# Reading an antibody interface on PTS galactitol transporter subunit IIB

The surface this antibody Fv covers on bacterial PTS galactitol transporter subunit IIB is a largely hydrophobic patch of helices and loops, with charged side chains around its rim. All structures and binding effects here, however plausible, are computed rather than measured.

Target sequence: MKQVLVACGAGIATSTVVNNAIEEIAKEHNIKVDIKQIKITEVGPYEDTADLLVTTAMTKKEYKFPVINARNFLTGIGIEETKQQILTELQK

Starting Fv: VH: QVQLVQSGAEVKKPGSSVKVSCKASGYTFSDSEVHWVRQAPGQGLEWMGEITPDNGDTDYNQRFKGRVTITADESTSTAYMELSSLRSEDTAVYYCARFDFEKGVPADIWGQGTLVTVSS VL: DIVMTQTPLSLSVTPGQPASISCRSSQSLLHSFGLTYLHWYLQKPGQSPQLLIYEVSNRFSGVPDRFSGSGSGTDFTLKISRVEAEDVGVYYCMQSSSSSATFGQGTKLEIK

The two are predicted to dock like this:
């Protein structure tokens, strides 16, 4: 089971959109995921357990897991590329 | 006061290139996308592409087939659009626009436009 | 590319009267997660475009409440309940829900 962190700077509504997109991808491909909606400042406790961070927030910090920029979900352009990036990480 | 200020008008010959600048102020440049849109005289708006300044990621309108290059310099809060192999039909006003990540609001701030005239 | 078709292309309105502009997309703009990236812009004479409505029906900050947006799927409408002289210009719809953004052809609004 993959643990996915969702951290968005625009608040809960944006995190919900990204969360739902990840759930759809996982359901479509029969992948079990555990999704945590958090603030970017709350990533620390998850560094040893998380598999992926999907975020619209700015971060320069390097984590033990991949970071995917999900800002396309705010604007619409490039969403399918971002969904593919997420799928690729979930399948590793 | 959030604003985008573009470089001045240019006159170019066919086959040359043009590089238009777009300087941002009053907001965090890396918290947005910068989009480029052009408008030929008497015509509508045509999206050219965009850049996300924090990582340099770009998306382009394929109608330009690699003639457009969009870049950004975070240290100067400036985006650039370069259009190569210019043709007379590239005569247009070129706009930059901000898509704000904070609110998810598309193209809420626009530059003043840069007229590029391509003639022999 | 998603083609955006506006009707009418030109509109002449008596001040105080309503106006309505239609925008139709060549394919549905609805994403499975419920957002529709359909936006409306006004370009006043000699000016850059300005945002009026984003995501179908959300009025941008400072836009008068006489402007409203509605629609879903492929059919969208911008309404002006009472046209004023300052509303003159060209109105564009824009979609940003695919690999690229596209604009409608524009609707020129003039005052009679």
């Amino acid at each position: 089971m993959k643990q996915v962190l969702v951290a968005c700077g625009a608040g809960i509504a944006t995190s919900t959109v990204v969360n739902n997109a990840i759930e759809e991808i996982a359901k479509e491909h029969n992948i079990k995921v555990d999704i945590k909606q958090i603030k970017i400042t709350e990533v620390g406790p998850y560094e040893d357990t998380a598999d992926l961070l999907v975020t619209t927030a700015m971060t320069k910090k390097e984590y033990k897991f991949p970071v995917i920029n999900a800002r396309n979900f705010l604007t619409g352009i490039g969403i399918e590329e971002t969904k593919q990036q997420i799928l690729t990480e979930l399948q590793k | 006061q959030v604003q985008l200020v573009q470089s001045g008008a240019e006159v170019k010959k066919p086959g040359s290139s043009v590089k238009v600048s777009c300087k941002a102020s009053g907001y965090t440049f890396s918290d947005s996308e910068v989009h480029w849109v052009r408008q030929a005289p008497g015509q509508g708006l045509e999206w050219m592409g965009e850049i996300t300044p924090d990582n340099g990621d770009t998306d382009y309108n394929q109608r330009f087939k690699g003639r457009v290059t969009i870049t950004a310099d975070e240290s100067t809060s400036t985006a650039y659009m370069e259009l190569s192999s210019l043709r007379s039909e590239d005569t247009a006003v070129y706009y930059c626009a901000r898509f704000d990540f904070e609110k998810g609001v598309p193209a809420d701030i626009w530059g003043q436009g840069t007229l590029v005239t391509v003639s022999s | 590319d998603i083609v955006m078709t506006q009707t009418p292309l030109s509109l002449s309105v008596t001040p105080g009267q309503p106006a309505s502009i239609s925008c139709r997309s060549s394919q549905s703009l609805l994403h499975s997660f419920g957002l529709t990236y359909l936006h409306w812009y006004l370009q006043k004479p000699g000016q850059s475009p300005q945002l009026l409505i984003y995501e179908v029906s959300n009025r941008f900050s400072g836009v008068p409440d006489r402007f409203s947006g509605s629609g879903s799927g492929t059919d969208f409408t911008l309404k002006i309940s009472r046209v004023e002289a300052e509303d003159v210009g060209v109105y564009y719809c824009m979609q940003s829900s695919s690999s690229s953004a596209t604009f409608g052809q524009g609707t020129k609004l003039e005052i009679k």

Numbering is sequential along each chain, with no antibody scheme applied. At the start, the heavy chain lies against target Met58, Arg71, Leu74, Thr75 and Ile77. The light chain covers target Val17, Glu24 and much of the stretch from Phe73 to Ile79. Each variant is made from the running best and compared with it.

## 1. Heavy-chain T52D

Once T52D is made, the predicted interaction with the target is strengthened. In CDR-H2, threonine only grazes target Arg71, whereas aspartate forms a salt bridge with it and hydrogen-bonds to target Asn69. Heavy-chain Asp54 gives up its own bridge to that arginine, while heavy-chain Ser30 gains a backbone hydrogen bond to it. Position 52 seems a good place for a carboxylate to meet this polar rim, and the mutation is carried forward.

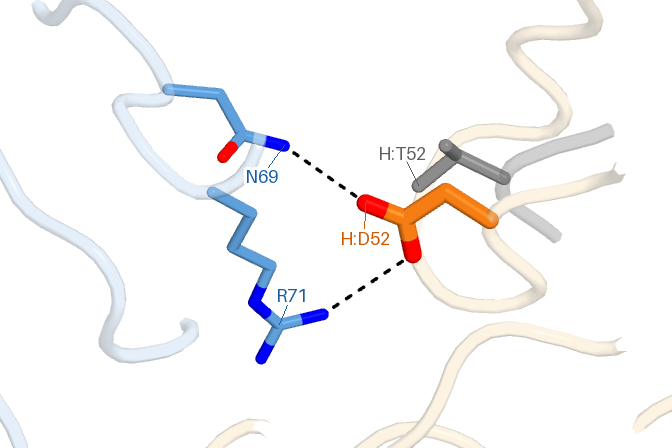
Heavy-chain T52D, with the old side chain gray, the new one orange, and target Asn69 and Arg71 blue. The close-ups each come from a single predicted structure, whose polar contacts are dashed; the text goes by what most predictions agree on, which may be fewer bonds.

## 2. Heavy-chain F99Q + light-chain A101S

If the binder undergoes F99Q + A101S, its complex is predicted to form far less readily. Heavy-chain Phe99 in CDR-H3 rests on target Leu74 and Thr75, while light-chain Ala101 in CDR-L3 just brushes target Ile77. The variant cannot be placed reliably. Trading the ring for a polar amide is the likelier cause, though neither mutation is isolated. Both are dropped.

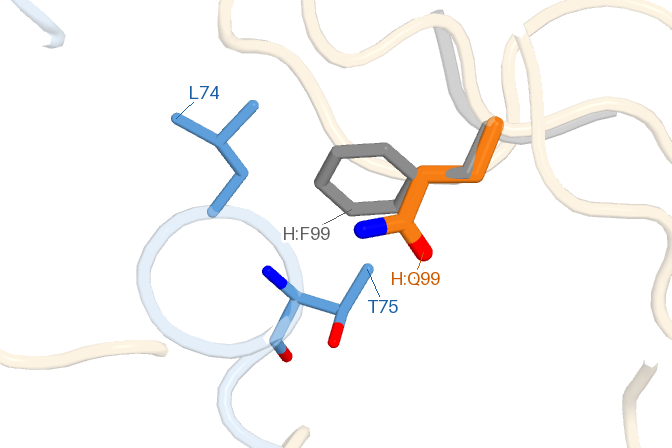
Heavy-chain F99Q overlaid on the earlier pose, beside target Leu74 and Thr75.

## 3. Heavy-chain F101E + E102D

F101E + E102D greatly weakens predicted binding. In CDR-H3, Phe101 lies against target Arg71 and Leu74, while Glu102 skims target Gly9 and Ala10. No dependable pose emerges, plausibly because a carboxylate cannot replace the ring's nonpolar packing. The running best stays.

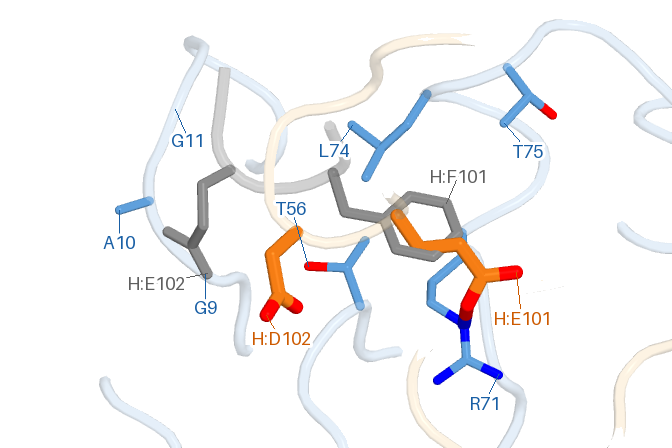
Heavy-chain F101E + E102D, with target residues including Gly9, Ala10, Arg71 and Leu74.

## 4. Heavy-chain F101Y + light-chain S98I

Once F101Y + S98I is made, the modelled interaction is severely undermined. Tyrosine adds a hydroxyl to the ring that meets target Arg71 and Leu74. Isoleucine adds branched bulk where CDR-L3 passes target Gly76, Ile77 and Gly78. Either could crowd the interface, but without a trustworthy pose the cause stays open. Neither is kept.

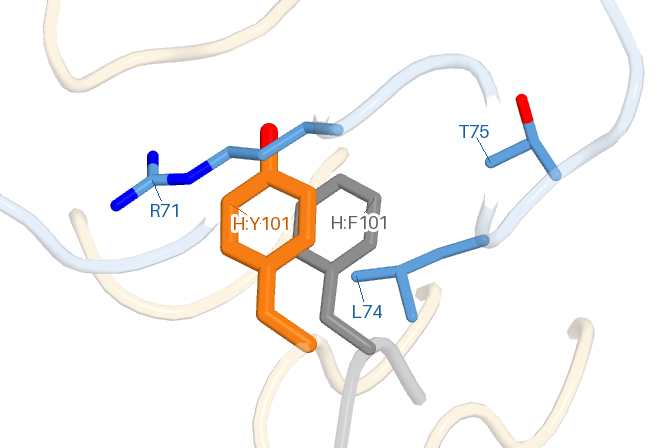
Heavy-chain F101Y beside target Arg71, Leu74 and Thr75.

## 5. Heavy-chain F101E

With F101E alone, the complex is expected to form far less readily. The ring's contacts with target Arg71 and Leu74 give way to no convincing arrangement, so this mutation is damaging even without E102D. An acid near arginine looks attractive on paper, but this site apparently needs a broad nonpolar face. It is discarded.

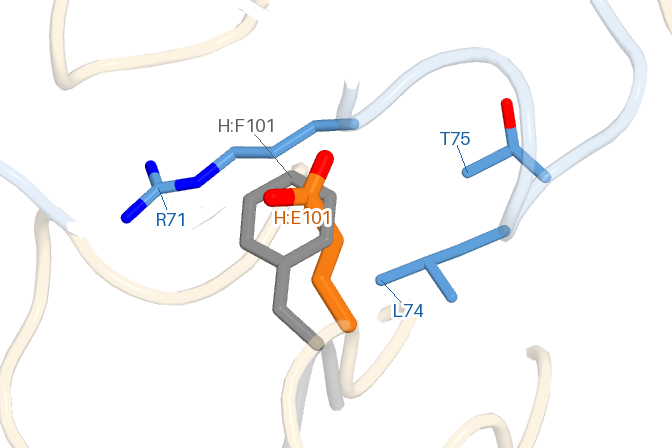
Heavy-chain F101E superimposed on the earlier pose, with target Arg71, Leu74 and Thr75.

## 6. Heavy-chain F99W + light-chain E55S

F99W + E55S has essentially no effect on predicted binding. Tryptophan keeps contact with target Thr75 and exchanges Leu74 for Ile77. In CDR-L2, serine loses the glutamate's faint touch on target Leu74. A larger aromatic seems tolerable at heavy-chain 99, at least in this pairing, but the running best is unchanged.

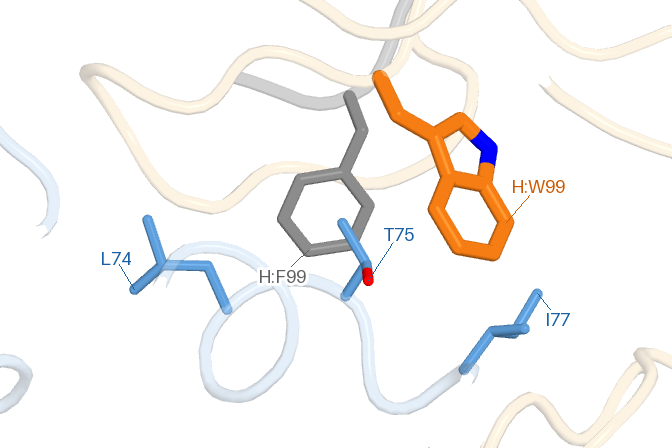
Heavy-chain F99W with target Leu74, Thr75 and Ile77.

## 7. Heavy-chain S30A + light-chain S100M

Once S30A + S100M is made, the computed interaction stays about as in the running best. Heavy-chain 30 in CDR-H1 bonds to target Arg71 through its backbone, which alanine does too. Light-chain 100 in CDR-L3 only grazes target Ile77 as either serine or methionine. Neither mutation is adopted.

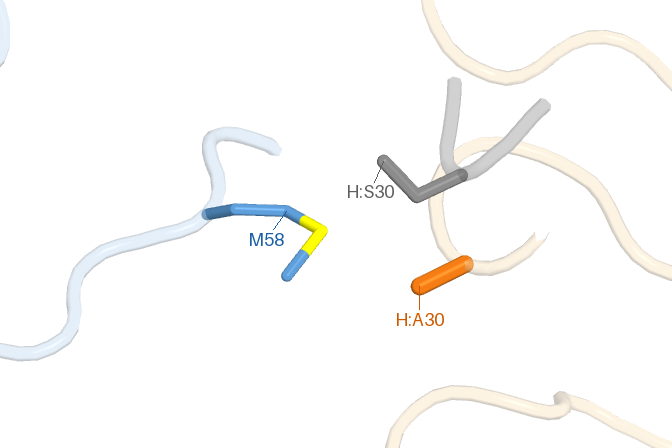
Heavy-chain S30A near target Met58.

## 8. Heavy-chain F99L + light-chain S96E

If the binder takes F99L + S96E, its complex is predicted to form much less readily. Leucine removes the ring from target Leu74 and Thr75. Light-chain Ser96 in CDR-L3 sits against target Ile77 and hydrogen-bonds to the backbone there and at Thr75, probably leaving little room for a long, charged glutamate. No reliable pose is available to apportion the damage, and both are dropped.

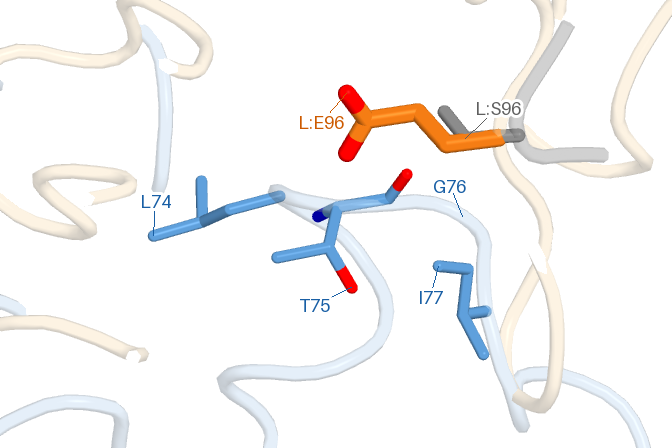
Light-chain S96E overlaid on the earlier pose, with target Leu74 through Ile77.

## 9. Light-chain S96A

S96A improves predicted binding. Alanine still nestles against target Ile77 but loses the hydrogen bonds to target Thr75 and Ile77. Meanwhile, light-chain Ser98 gains a backbone-to-backbone bond with target Gly76. A small nonpolar side chain may let the loops settle together well enough to outweigh the lost bonds. This becomes the running best.

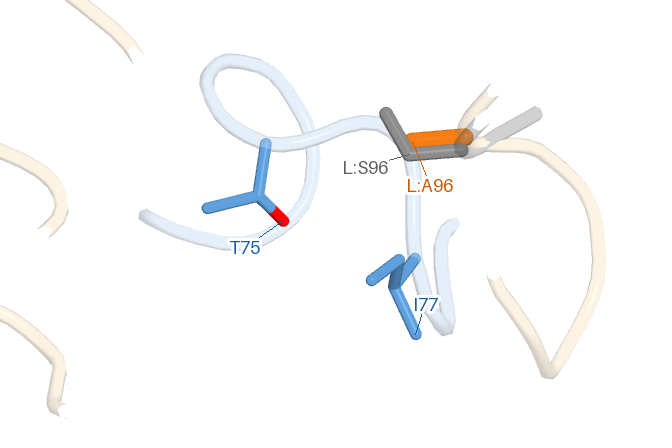
Light-chain S96A beside target Thr75 and Ile77.

## 10. Heavy-chain F101E

Once F101E is made on this new background, the predicted interaction is again badly undermined. Heavy-chain Phe101 now covers target Thr75 as well as Arg71 and Leu74, and the glutamate variant finds no credible placement. The light-chain improvement evidently cannot compensate, so phenylalanine stays.

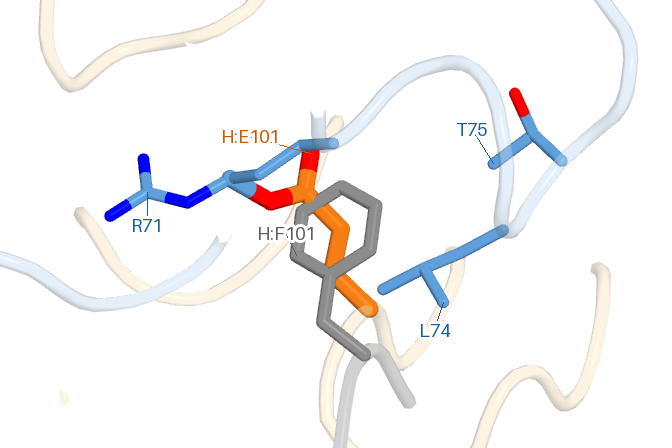
Heavy-chain F101E with target Arg71, Leu74 and Thr75.

## 11. Light-chain S32A + F33D

With S32A + F33D, the complex is expected to form far less readily. In CDR-L1, Ser32 lightly touches target Glu24 and Glu28, while Phe33 fits against target Asn20, Ala21, Phe73 and Ile79. The new geometry is uncertain, but aspartate would put negative charge on a hydrophobic patch bordered by acids, making it the stronger suspect. The pair is rejected.

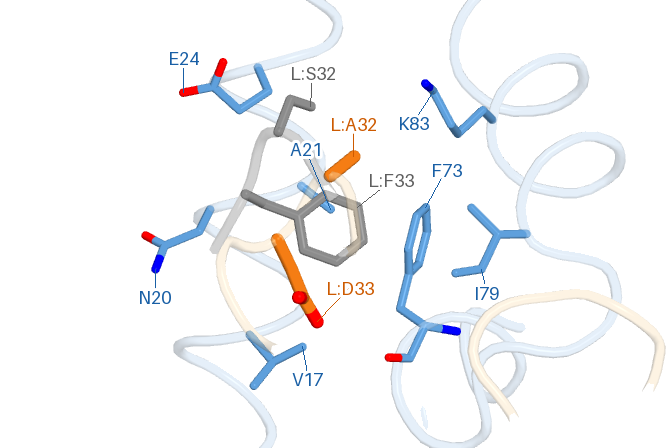
Light-chain S32A + F33D laid onto the earlier pose, with target residues including Asn20, Glu24, Phe73 and Ile79.

## 12. Heavy-chain D52T + F99L

D52T + F99L sharply weakens modelled binding. It removes both the carboxylate holding target Asn69 and Arg71 and the ring covering target Leu74 and Thr75. Losing polar and nonpolar anchors together may explain why no clear pose remains. Neither mutation is kept.

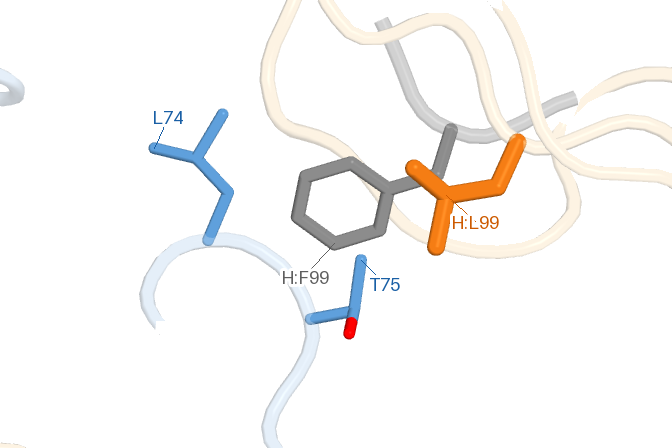
Heavy-chain F99L beside target Leu74 and Thr75.

## 13. Heavy-chain D57E

Once D57E is made, the predicted interaction is roughly preserved. This CDR-H2 aspartate has no lasting target contact, and the longer glutamate only just reaches target Gln85. The position looks peripheral, and the running best stands.

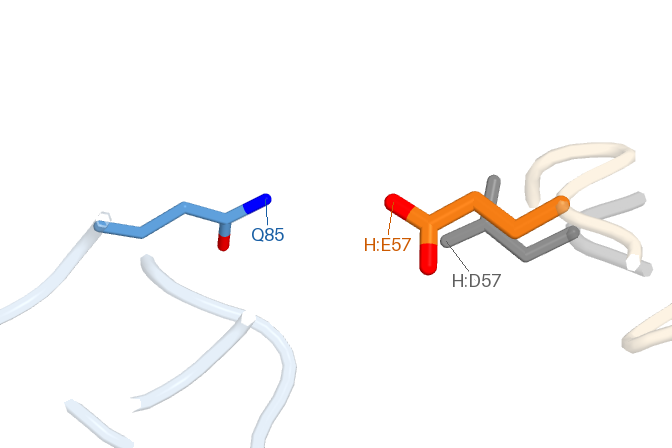
Heavy-chain D57E near target Gln85.

## 14. Heavy-chain F99L

If the binder undergoes F99L alone, its complex is predicted to form less readily. Leucine still contacts target Leu74 and Thr75, but the backbone bond between light-chain Ser98 and target Gly76 disappears. Hydrophobicity alone seems insufficient, and the ring may help seat the target loop against both chains. The loss is milder than in variant 8, suggesting that S96E adds harm there. Phenylalanine is retained.

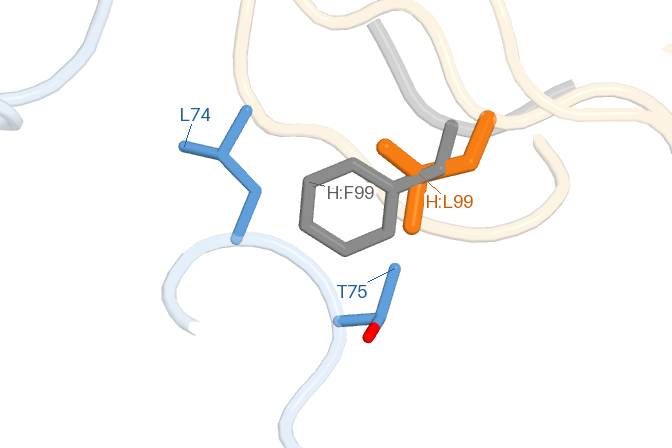
Heavy-chain F99L with target Leu74 and Thr75.

## 15. Heavy-chain D52T

D52T weakens predicted binding. Threonine loses the bond to target Asn69 and merely skims Arg71. Heavy-chain Asp54 resumes its salt bridge with that arginine, and light-chain Ser98 loses its bond to target Gly76. A neighbouring acid is apparently no substitute, so aspartate stays. Like F99L, this reversion costs less alone than the pair does in variant 12.

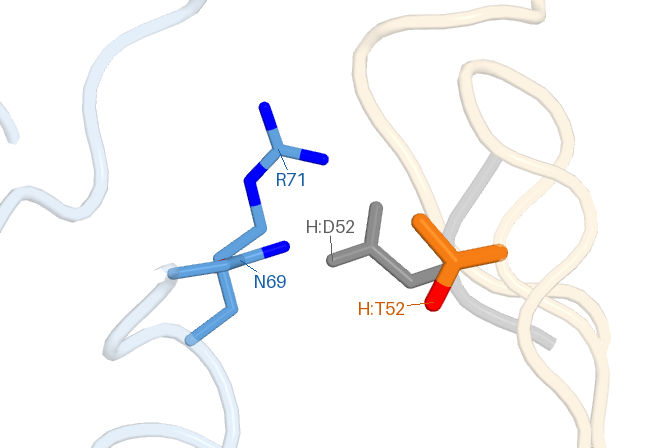
Heavy-chain D52T beside target Asn69 and Arg71.

## 16. Heavy-chain F101K

Once F101K is made, the computed interaction is heavily undermined. Lysine removes the ring from target Arg71, Leu74 and Thr75, may repel the arginine, and yields no dependable pose. Since either charge fares badly here, lost packing is the simplest shared explanation. The mutation is dropped.

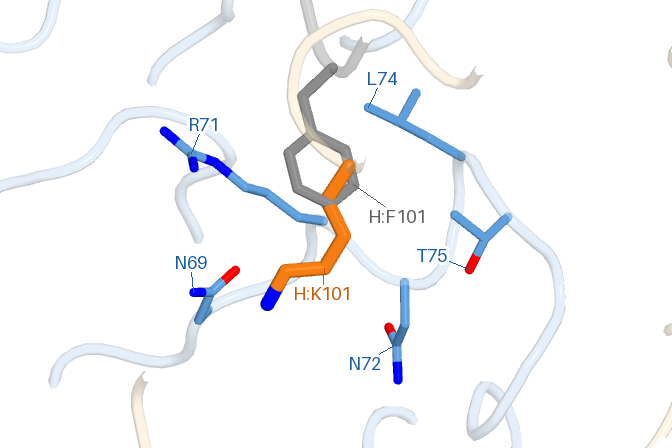
Heavy-chain F101K with target Asn69, Arg71, Asn72, Leu74 and Thr75.

## 17. Heavy-chain G104A + A107L

With G104A + A107L, the complex is expected to form more readily. Neither original CDR-H3 residue has a persistent target contact. Afterwards, heavy-chain Ala104 brushes target Thr14 and heavy-chain Leu107 still has none, so the contacts hardly explain the gain. A steadier loop conformation is one possibility. Both are carried forward.

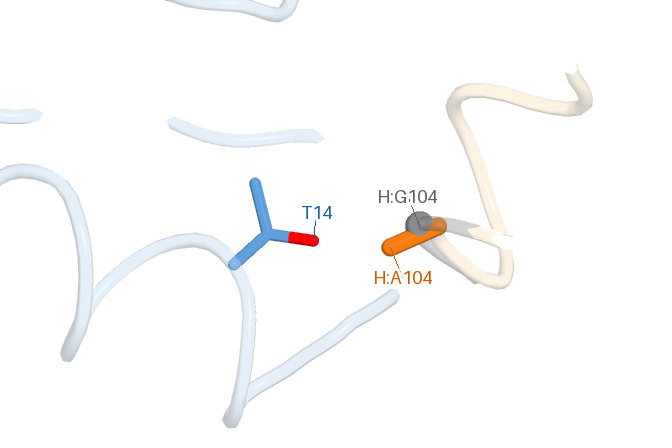
Heavy-chain G104A near target Thr14.

## 18. Heavy-chain D59N + light-chain S98K

D59N + S98K improves predicted binding. In CDR-H2, asparagine keeps the aspartate's packing against target Ile77 while removing a negative charge near target Glu81. Light-chain 98, whose backbone by now bonds to target Gly78, keeps that bond as lysine. Relief of repulsion is a plausible reason, although neither mutation is tested alone. Both are kept.

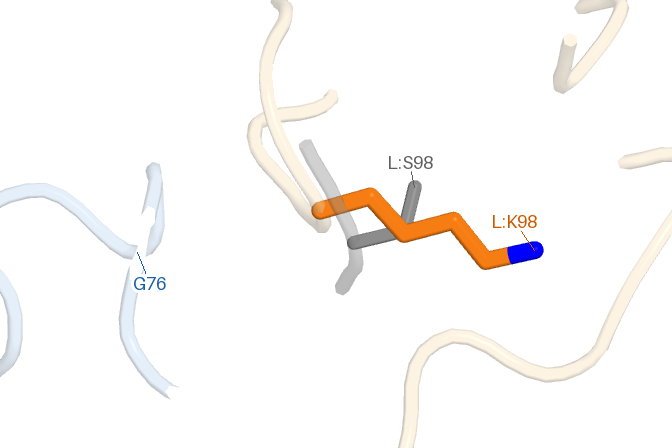
Light-chain S98K near target Gly76.

## The resulting design

The overall best combines heavy-chain T52D + D59N + G104A + A107L with light-chain S96A + S98K. It is predicted to bind far better than the start, with moderate confidence in the modelled interface.

Final Fv: VH: QVQLVQSGAEVKKPGSSVKVSCKASGYTFSDSEVHWVRQAPGQGLEWMGEIDPDNGDTNYNQRFKGRVTITADESTSTAYMELSSLRSEDTAVYYCARFDFEKAVPLDIWGQGTLVTVSS VL: DIVMTQTPLSLSVTPGQPASISCRSSQSLLHSFGLTYLHWYLQKPGQSPQLLIYEVSNRFSGVPDRFSGSGSGTDFTLKISRVEAEDVGVYYCMQASKSSATFGQGTKLEIK

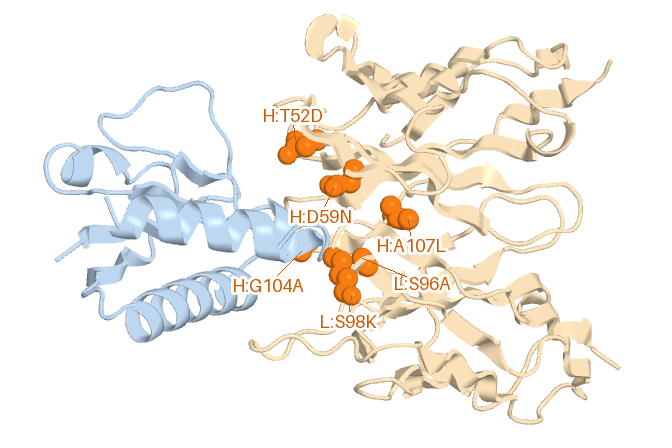
The whole final complex, with the target pale blue, the binder pale orange, and side chains that differ from the start as orange spheres.

## What this target wants from a binder

The predictions favor an aromatic core over target Leu74 and Thr75. That means phenylalanine at heavy-chain 101 and phenylalanine, or possibly tryptophan, at heavy-chain 99. Light-chain Phe33 and Tyr37 extend the cover to target Phe73 and Ile79, although the former is changed only in a pair and the latter never. Around target Ile77, a small alanine is preferred at light-chain 96, alongside the untested heavy-chain Trp47 and a backbone bond from light-chain 98 to the target loop.

At the rim, the predictions favor heavy-chain Asp52 facing target Asn69 and Arg71. Neutral heavy-chain Asn59 with light-chain Lys98, and heavy-chain Ala104 with Leu107, are supported only as pairs.

They argue against either charge at heavy-chain 101, leucine at heavy-chain 99 and threonine at heavy-chain 52. On the weaker evidence of paired mutations, they also discourage acids at light-chain 33 and 96, glutamine at heavy-chain 99, and heavy-chain Tyr101 combined with light-chain Ile98.